Editing a helical minibinder against a DJ-1/PfpI domain protein

The target, a DJ-1/PfpI domain-containing protein (possibly just one domain of it) from Candidatus Beckwithbacteria bacterium: MGSLSGKKVIFILAPANFRDEEYFQPKVVLQSQGAEVLTVAKGDPEEMTGTQGGKARTDAKFADINPETVDGLIFVGGAGASTYFNYKTVHKQIQAFAQANKILGAICIAPSILANADILKGKKVTASESQKENLQAKGAKYQNQAVVVDDNIITANGPEAAIAFGEALAKALVA

The starting binder, 77 residues long: NMSKRERRRERRRLFAMANALIRKHNRKKARARSEKDRAKYERLVKLARVIRKELRGELEEVQLRILRQFLEYIARQ

In silico complex, binder last:
């Protein structure tokens, strides 16, 4: 029985142009430890194509995102993730997960989704360098590191950090 | 731009690599002197087994590259 048996995690992908490594690698890490991994995207499409041509399918609806039944909410990067920057529905969900002290993860440009939900003031985070100014404007403490863990907030700076991101998520989910 | 034949050859190669890594890390687990190290090697074996399962399907070039990167990571542990 894996260390994440009984844990449920939702990955949020852009409906188009998610970054392949940032989804597939952390998903495999979490699954290998027994987590239930569900995938959603804005608009509840059946299938999404990553920037590198990889295919992903939704297996839950965006409305199913609920901190009462979900242990972690994970935002995948890629150019398409900017569709969530000003998406108020997902900001309210992020705020609910933060209030419930549930795991919130974001990689590459996706940490700006968390920042724009106003839950990163004073938090240590990383992201793609392109997002540094936005994170700082939202009061986050940007760290130039591959992966940063601050309590329930796990962030990573891009596709080369995707395995380490998954490992940090797994560790946080055990607790 | 890998052809279908090239993808099948790479898939077979990675499947063999996953098997070798499972054997390697199971041996490391058997020889480990601490519970921390045994848990590490068991985690790596489980990871390689999930990757091996993924390799049984038809995969696009990007998926093969991503799984190769994973196996290379496991090999360095």
């Amino acid at each position: 029985m894996g260390s994440l048996s009984g844990k449920k995690v939702i990955f949020i992908l852009a409906p188009a142009n998610f970054r392949d490594e940032e989804y597939f690698q952390p998903k495999v890490v979490l699954q290998s430890q027994g987590a239930e991994v569900l995938t959603v995207a804005k608009g509840d499409p059946e299938e999404m194509t990553g920037t590198q041509g990889g295919k992903a399918r939704t297996d839950a609806k965006f409305a199913d995102i609920n901190p009462e039944t979900v242990d972690g909410l994970i935002f995948v990067g890629g150019a398409g993730a900017s569709t969530y920057f000003n998406y108020k529905t997902v900001h309210k969900q992020i705020q609910a997960f933060a209030q419930a002290n549930k795991i919130l993860g974001a990689i590459c440009i996706a940490p700006s989704i968390l920042a724009n939900a106003d839950i990163l003031k004073g938090k240590k985070v990383t992201a793609s360098e392109s997002q540094k100014e936005n994170l700082q404007a939202k009061g986050a403490k940007y760290q130039n590191q591959a992966v940063v863990v601050d309590d329930n907030i796990i962030t990573a700076n891009g596709p080369e950090a995707a395995i380490a991101f998954g490992e940090a998520l797994a560790k946080a989910l055990v607790a | 731009n890998m052809s279908k034949r090239e993808r099948r050859r790479e898939r077979r190669r990675l499947f063999a690599m996953a098997n070798a890594l499972i054997r390697k890390h199971n041996r490391k687990k058997a020889r480990a002197r601490s519970e921390k190290d045994r848990a590490k090697y068991e985690r790596l074996v489980k990871l390689a087994r999930v990757i091996r399962k993924e390799l049984r399907g038809e995969l696009e070039e990007v998926q093969l590259r991503i799984l190769r990167q994973f196996l290379e990571y496991i090999a360095r542990q």

The site centred on a target helix running from Asp20 to Gln33, with exposed hydrophobic side chains at Phe24, Val28 and Val29. The target's Gln52 to Lys55 lay on one side, and its Ile163 and Glu167 on the other. The binder approached with its second helix (Leu47, Val50) and its third (Val62, Arg65, Ile66, Phe70, Tyr73).

Nothing here was measured: every complex was a predicted structure, and effects on binding were judged from its modelled interface. Each mutant was made from the best design so far, called the template, and compared with it.

1. I66Y replaced an isoleucine in the binder's third helix that lay against the target's Asp20, Glu21, Phe24 and Gln25, with a backbone hydrogen bond to Gln25. The mutant was about equal as a predicted binder, so the template stayed. Tyr66 kept Phe24, Gln25 and the hydrogen bond but let go of the acidic pair. Its ring apparently covered enough of the helix to substitute.

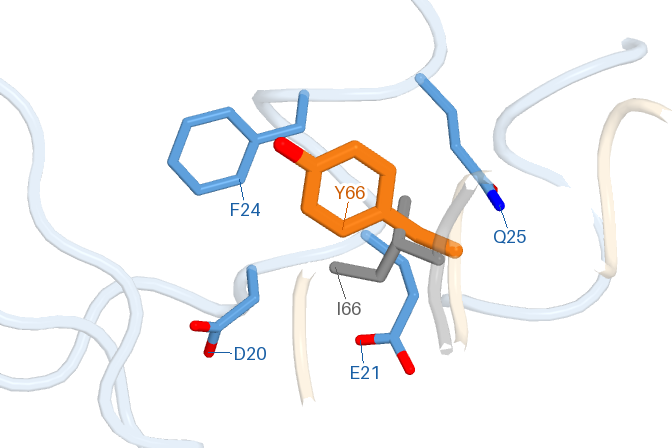
I66Y beside target Asp20, Glu21, Phe24 and Gln25, with the old side chain in gray, the new one in orange and target residues in blue. Only one of the repeated predictions is pictured each time, with dashes for its possible hydrogen bonds; only those that persist from model to model count as bonds in the text.

2. K4A/Q63V changed residues in the first and third helices, neither in steady contact with the target. This was a better predicted binder and became the template. Ala4 stayed clear of the target, while Val63 packed against its Phe24 and the binder's Glu60 reached its Lys55. Covering an exposed aromatic ring with a hydrophobic side chain is the likely benefit, though the edits were not tested apart.

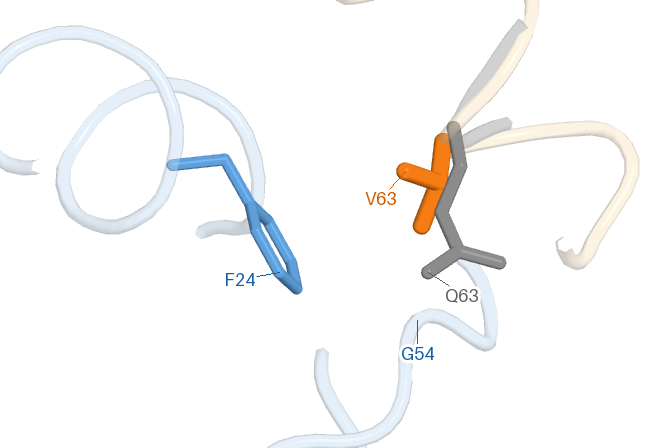
Q63V with target Phe24 and Gly54.

3. E54D/I66G shortened a second-helix glutamate that grazed the target's Lys27 and Gln31, and removed the side chain resting on its Asp20, Glu21, Phe24 and Gln25. The result was a far poorer predicted binder, and it was dropped. No reliable binding mode emerged. Glycine offers little to pack with and weakens helices, making it the natural suspect, but Asp54 may have contributed.

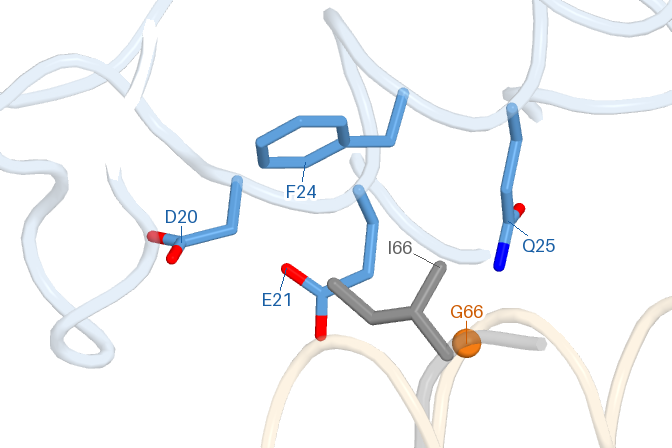
I66G with target Asp20, Glu21, Phe24 and Gln25.

4. R43K/V62L altered a second-helix arginine at the edge of the target's Gln33 and a third-helix valine set against its Asp20, Gln52 and Gly53. The mutant was discarded as a much poorer predicted binder. Lys43 packed on Gln33, Leu62 lost Gly53, and the binder's Leu47 and Val50 both left the target's Val28. Exposing that hydrophobic spot may have been costly, although neither edit could be singled out.

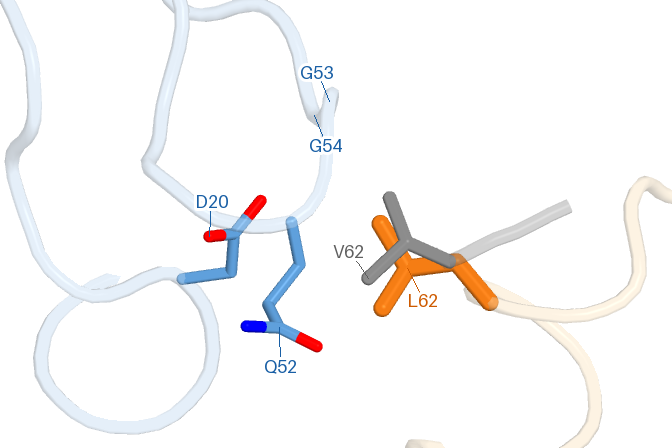
V62L with target Asp20, Gln52, Gly53 and Gly54.

5. I66H put an imidazole where isoleucine had spanned the target's Asp20, Glu21, Phe24 and Gln25. This single edit gave a far poorer predicted binder and was not kept. His66 made the backbone hydrogen bond to Gln25 but packed only against Phe24, and the binder's Leu47, Glu60 and Val62 also shed contacts. Tyrosine had covered both Phe24 and Gln25, so losing the packing on Gln25 may have mattered.

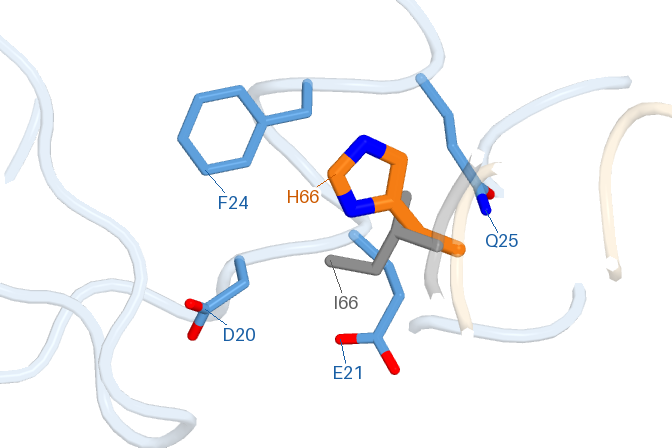
I66H with target Asp20, Glu21, Phe24 and Gln25.

6. K36E/K46L/R65Q/I66A edited both contact helices. The binder's Lys36 had no steady partner, Lys46 leaned on the target's Ser32, Arg65 formed a salt bridge with Glu21 and a hydrogen bond with Gln52, and Ile66 covered the patch around Phe24. A far poorer predicted binder resulted, and the template stood. The complex had no dependable arrangement, plausibly because a charge pair and the central packing beside it disappeared together.

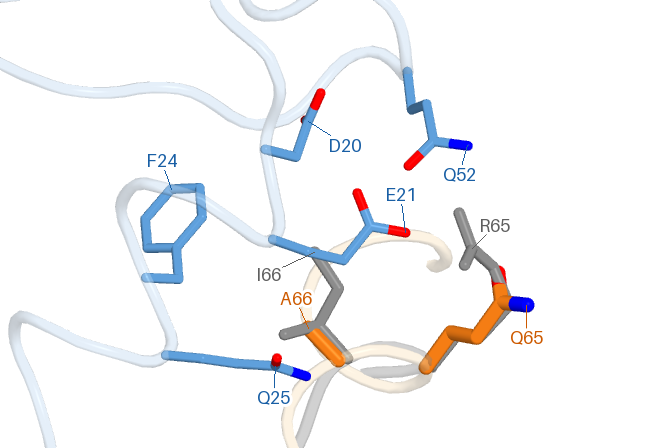
I66A and R65Q with target Asp20, Glu21, Phe24, Gln25 and Gln52.

7. E60K reversed the charge of a loop residue that rested against the target's Lys55. It made a poorer predicted binder and was set aside. Lys60 still touched Lys55, but the binder's Val63 left Phe24 and its Arg65 lost the hydrogen bond to Gln52. Repulsion between the lysines could have nudged the start of the third helix out of place.

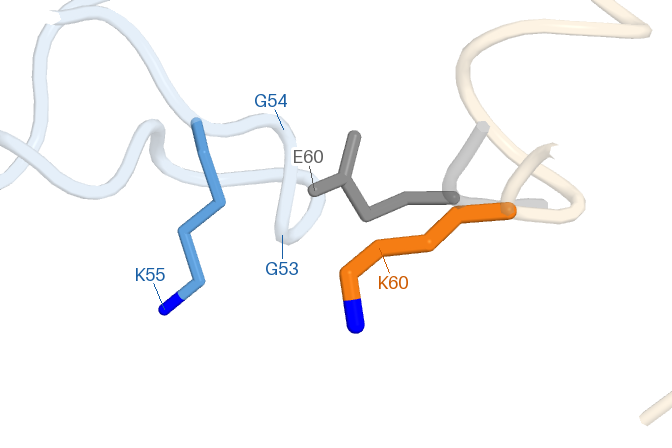
E60K with target Gly53, Gly54 and Lys55.

8. L47M/V62L changed the leucine lying on the target's Val28, Val29 and Ser32, along with the valine on its Asp20, Gln52 and Gly53. The mutant was neither a better nor a poorer predicted binder, and the template remained. Met47 gave up Val28, and Leu62 again missed Gly53. Since Leu62 was tolerated here, the large drop in mutant 4 probably involved R43K or that particular pairing.

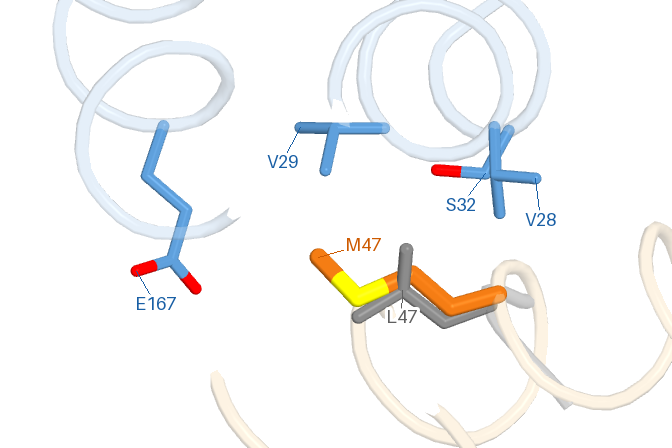
L47M with target Val28, Val29, Ser32 and Glu167.

9. R43N/V50Y/E54Y/I66T replaced Arg43 and Glu54, which brushed the target's Gln33 and its Lys27 and Gln31 respectively, Val50, which sat on Val28 and Ser32, and the central Ile66. This was a much poorer predicted binder and went no further. The binder docked differently: Tyr50 hydrogen-bonded to the target's Glu167, Tyr54 to its Gln31, and Thr66 held only Phe24. Extra bulk on the second helix and less on the third may have upset the original fit.

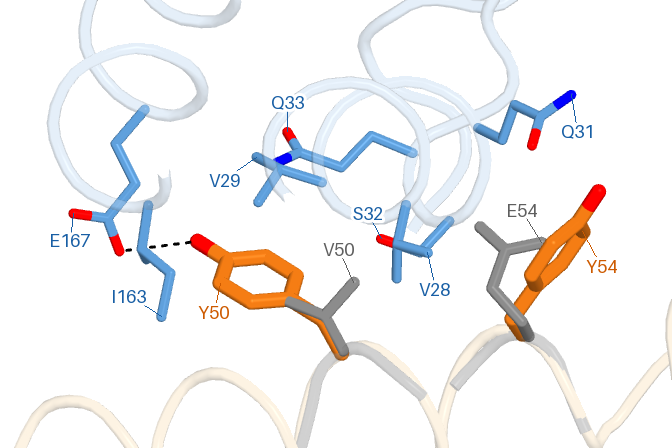
V50Y and E54Y, with the old binder laid onto the new pose, near target Val28, Val29, Gln31, Ser32, Gln33, Ile163 and Glu167.

10. I66W brought the largest side chain to the position facing the target's Asp20, Glu21, Phe24 and Gln25. As a predicted binder it roughly matched the template, which was retained. Trp66 packed on Phe24, Gln25 and Val28, while the binder's Leu47 and Val50 withdrew from Val28. The indole seemed to take over its neighbours' work for no net gain.

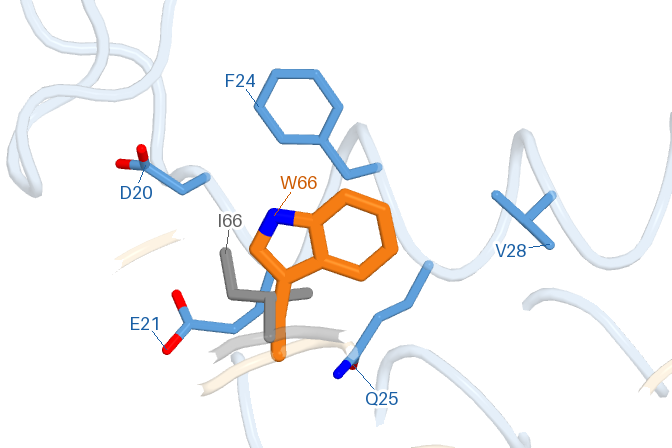
I66W with target Asp20, Glu21, Phe24, Gln25 and Val28.

11. K46Q/V50I/I51M/E60N changed Lys46, on the target's Ser32; Val50, on Val28 and Ser32; Ile51, on Val28; and Glu60, on Lys55. The combination was a far poorer predicted binder and was abandoned. Met51 held Val28, but Ile50 and Leu47 lost it, Gln46 and Asn60 only skimmed the target, and Val63 came off Phe24. Thinner coverage of both hydrophobic spots is a reasonable explanation.

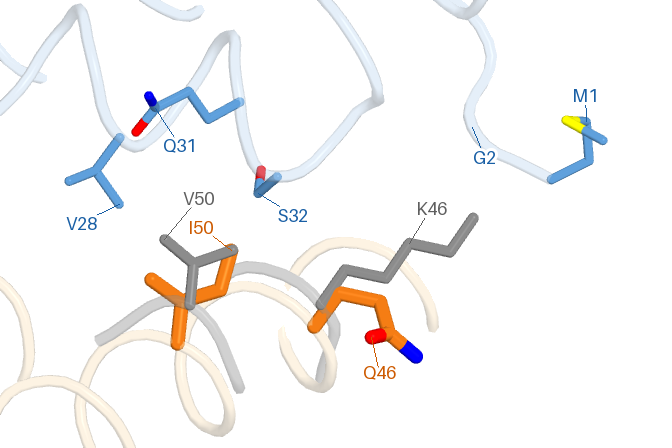
V50I and K46Q with target Met1, Gly2, Val28, Gln31 and Ser32.

12. Y73H swapped a tyrosine late in the third helix that packed on the target's Ile163 and hydrogen-bonded to its Glu167. The mutant was a better predicted binder and took over as the template. His73 kept Ile163 without the hydrogen bond, while the distant Glu60 gained one to the backbone of the target's Lys55. The smaller ring may have let the binder settle differently, but the local contacts did not explain the gain.

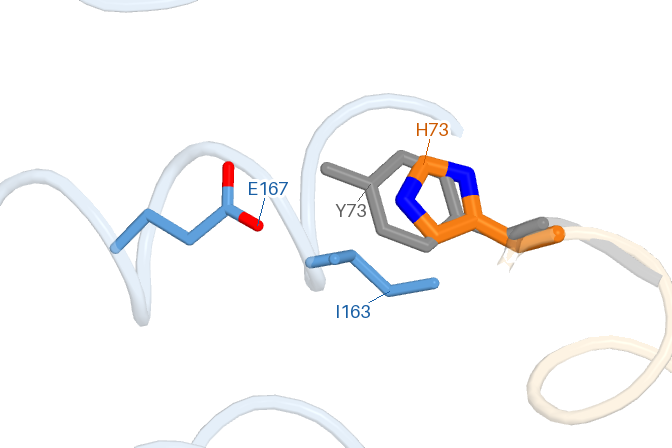
Y73H with target Ile163 and Glu167.

13. K46L/V50A/G57K/F70L replaced Lys46, against the target's Ser32; Val50, against Val28, Gln31 and Ser32; Gly57, a loop residue without steady contact; and Phe70, against Gln25, Val28, Val29 and Ile163. Out came a better predicted binder, the new template. Leu46 and Ala50 touched only Ser32, Lys57 stayed free, and Leu70 gave up Val29. Hydrogen bonds formed from the binder's Ile66 (a backbone bond) and Gln69 to Gln25, and from His73 to Glu167. Smaller side chains at 50 and 70 perhaps allowed closer seating, though no edit was isolated.

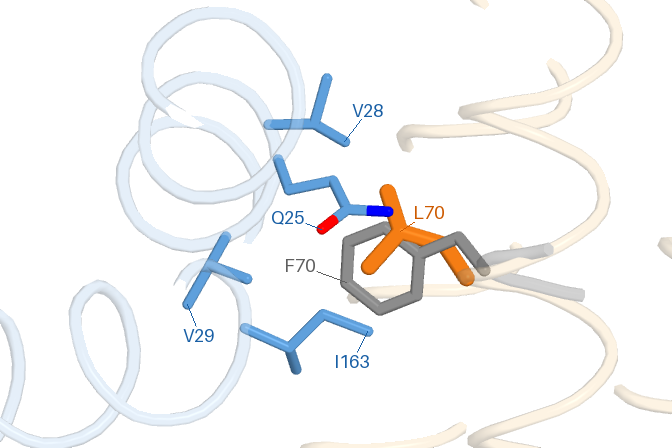
F70L with target Gln25, Val28, Val29 and Ile163.

14. R49I/E60P/I66N/Q77N changed Arg49 and Gln77, neither steadily touching the target, plus Glu60 on its Lys55 and Ile66 on its Asp20, Glu21, Phe24 and Gln25. The mutant came out about level as a predicted binder, leaving the template in place. Pro60 lost Lys55, and Arg65 lost its salt bridge. Asn66, however, packed on Glu21, Phe24 and Gln25 and hydrogen-bonded to Gln25, which may have compensated. In this setting, position 66 did not have to be hydrophobic, nor position 60 acidic.

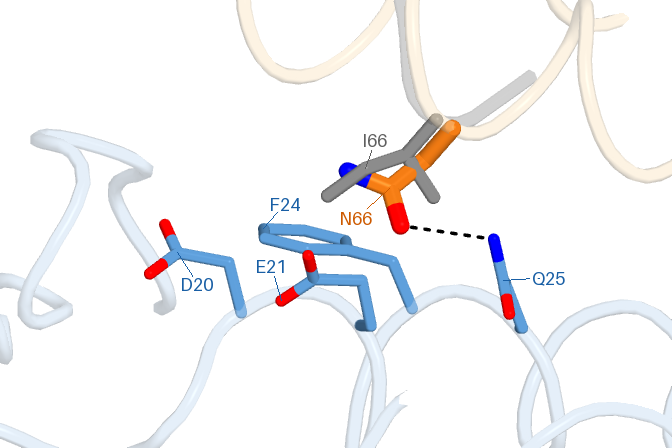
I66N with target Asp20, Glu21, Phe24 and Gln25.

15. E60Y/H73Q replaced the glutamate beside the target's Lys55 and the histidine that packed on its Ile163 and hydrogen-bonded to its Glu167. This proved a poorer predicted binder and was not adopted. Tyr60 and Gln73 kept the packing, but the bond to Glu167 vanished. That loss is an uncertain explanation, since His73 had first helped without it, and Tyr60 could also have been responsible.

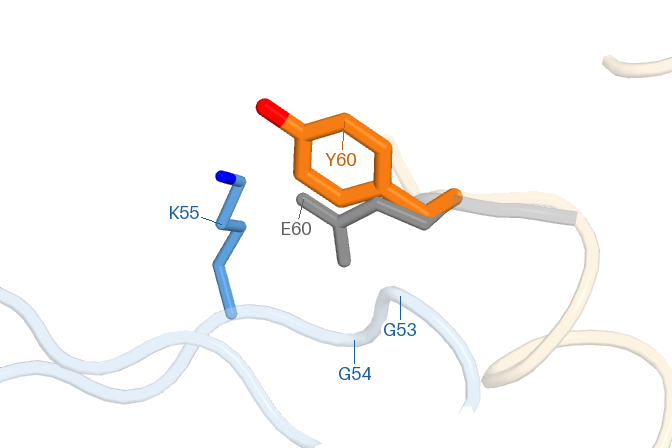
E60Y with target Gly53, Gly54 and Lys55.

The best design was mutant 13, carrying K4A/K46L/V50A/G57K/Q63V/F70L/Y73H. It was a far better predicted binder than the start, with a confidently modelled interface.

Its sequence: NMSARERRRERRRLFAMANALIRKHNRKKARARSEKDRAKYERLVLLARAIRKELRKELEEVVLRILRQLLEHIARQ

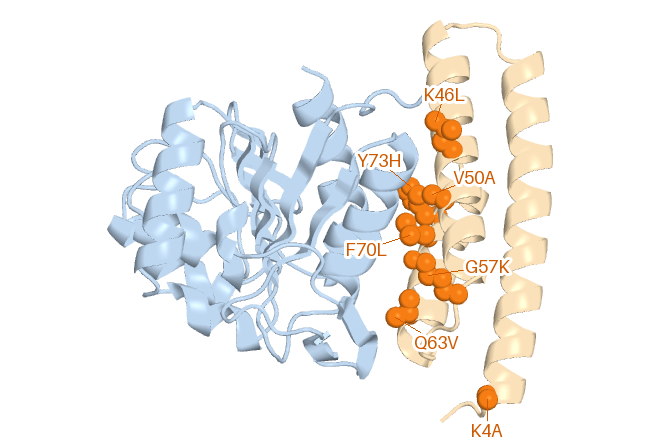
The whole final complex, with the target in pale blue, the binder in pale orange and side chains that differ from the start as orange spheres.

The predictions favored a binder that covered the target's Phe24, Val28 and Val29 with medium-sized aliphatic side chains: Leu47, Val63, Ile66 and Leu70, with a small Ala50 alongside. Position 66 appeared to need packing against both Phe24 and Gln25, which Ile, Tyr, Trp and Asn all supplied. Around this core, the favored design set Val62 against the target's Asp20, Gln52 and Gly53, Arg65 against Glu21 and Gln52, Gln69 against Gln25, Arg43 against Gln33, and Glu60 against Lys55. Histidine was preferred over tyrosine at 73, facing Ile163 and Glu167.

The clearest things to avoid, by these predictions, were histidine at 66 and lysine at 60, each tested alone. Gly, Ala or Thr at 66 and larger residues at 50 also fared badly, but only in combination with other edits.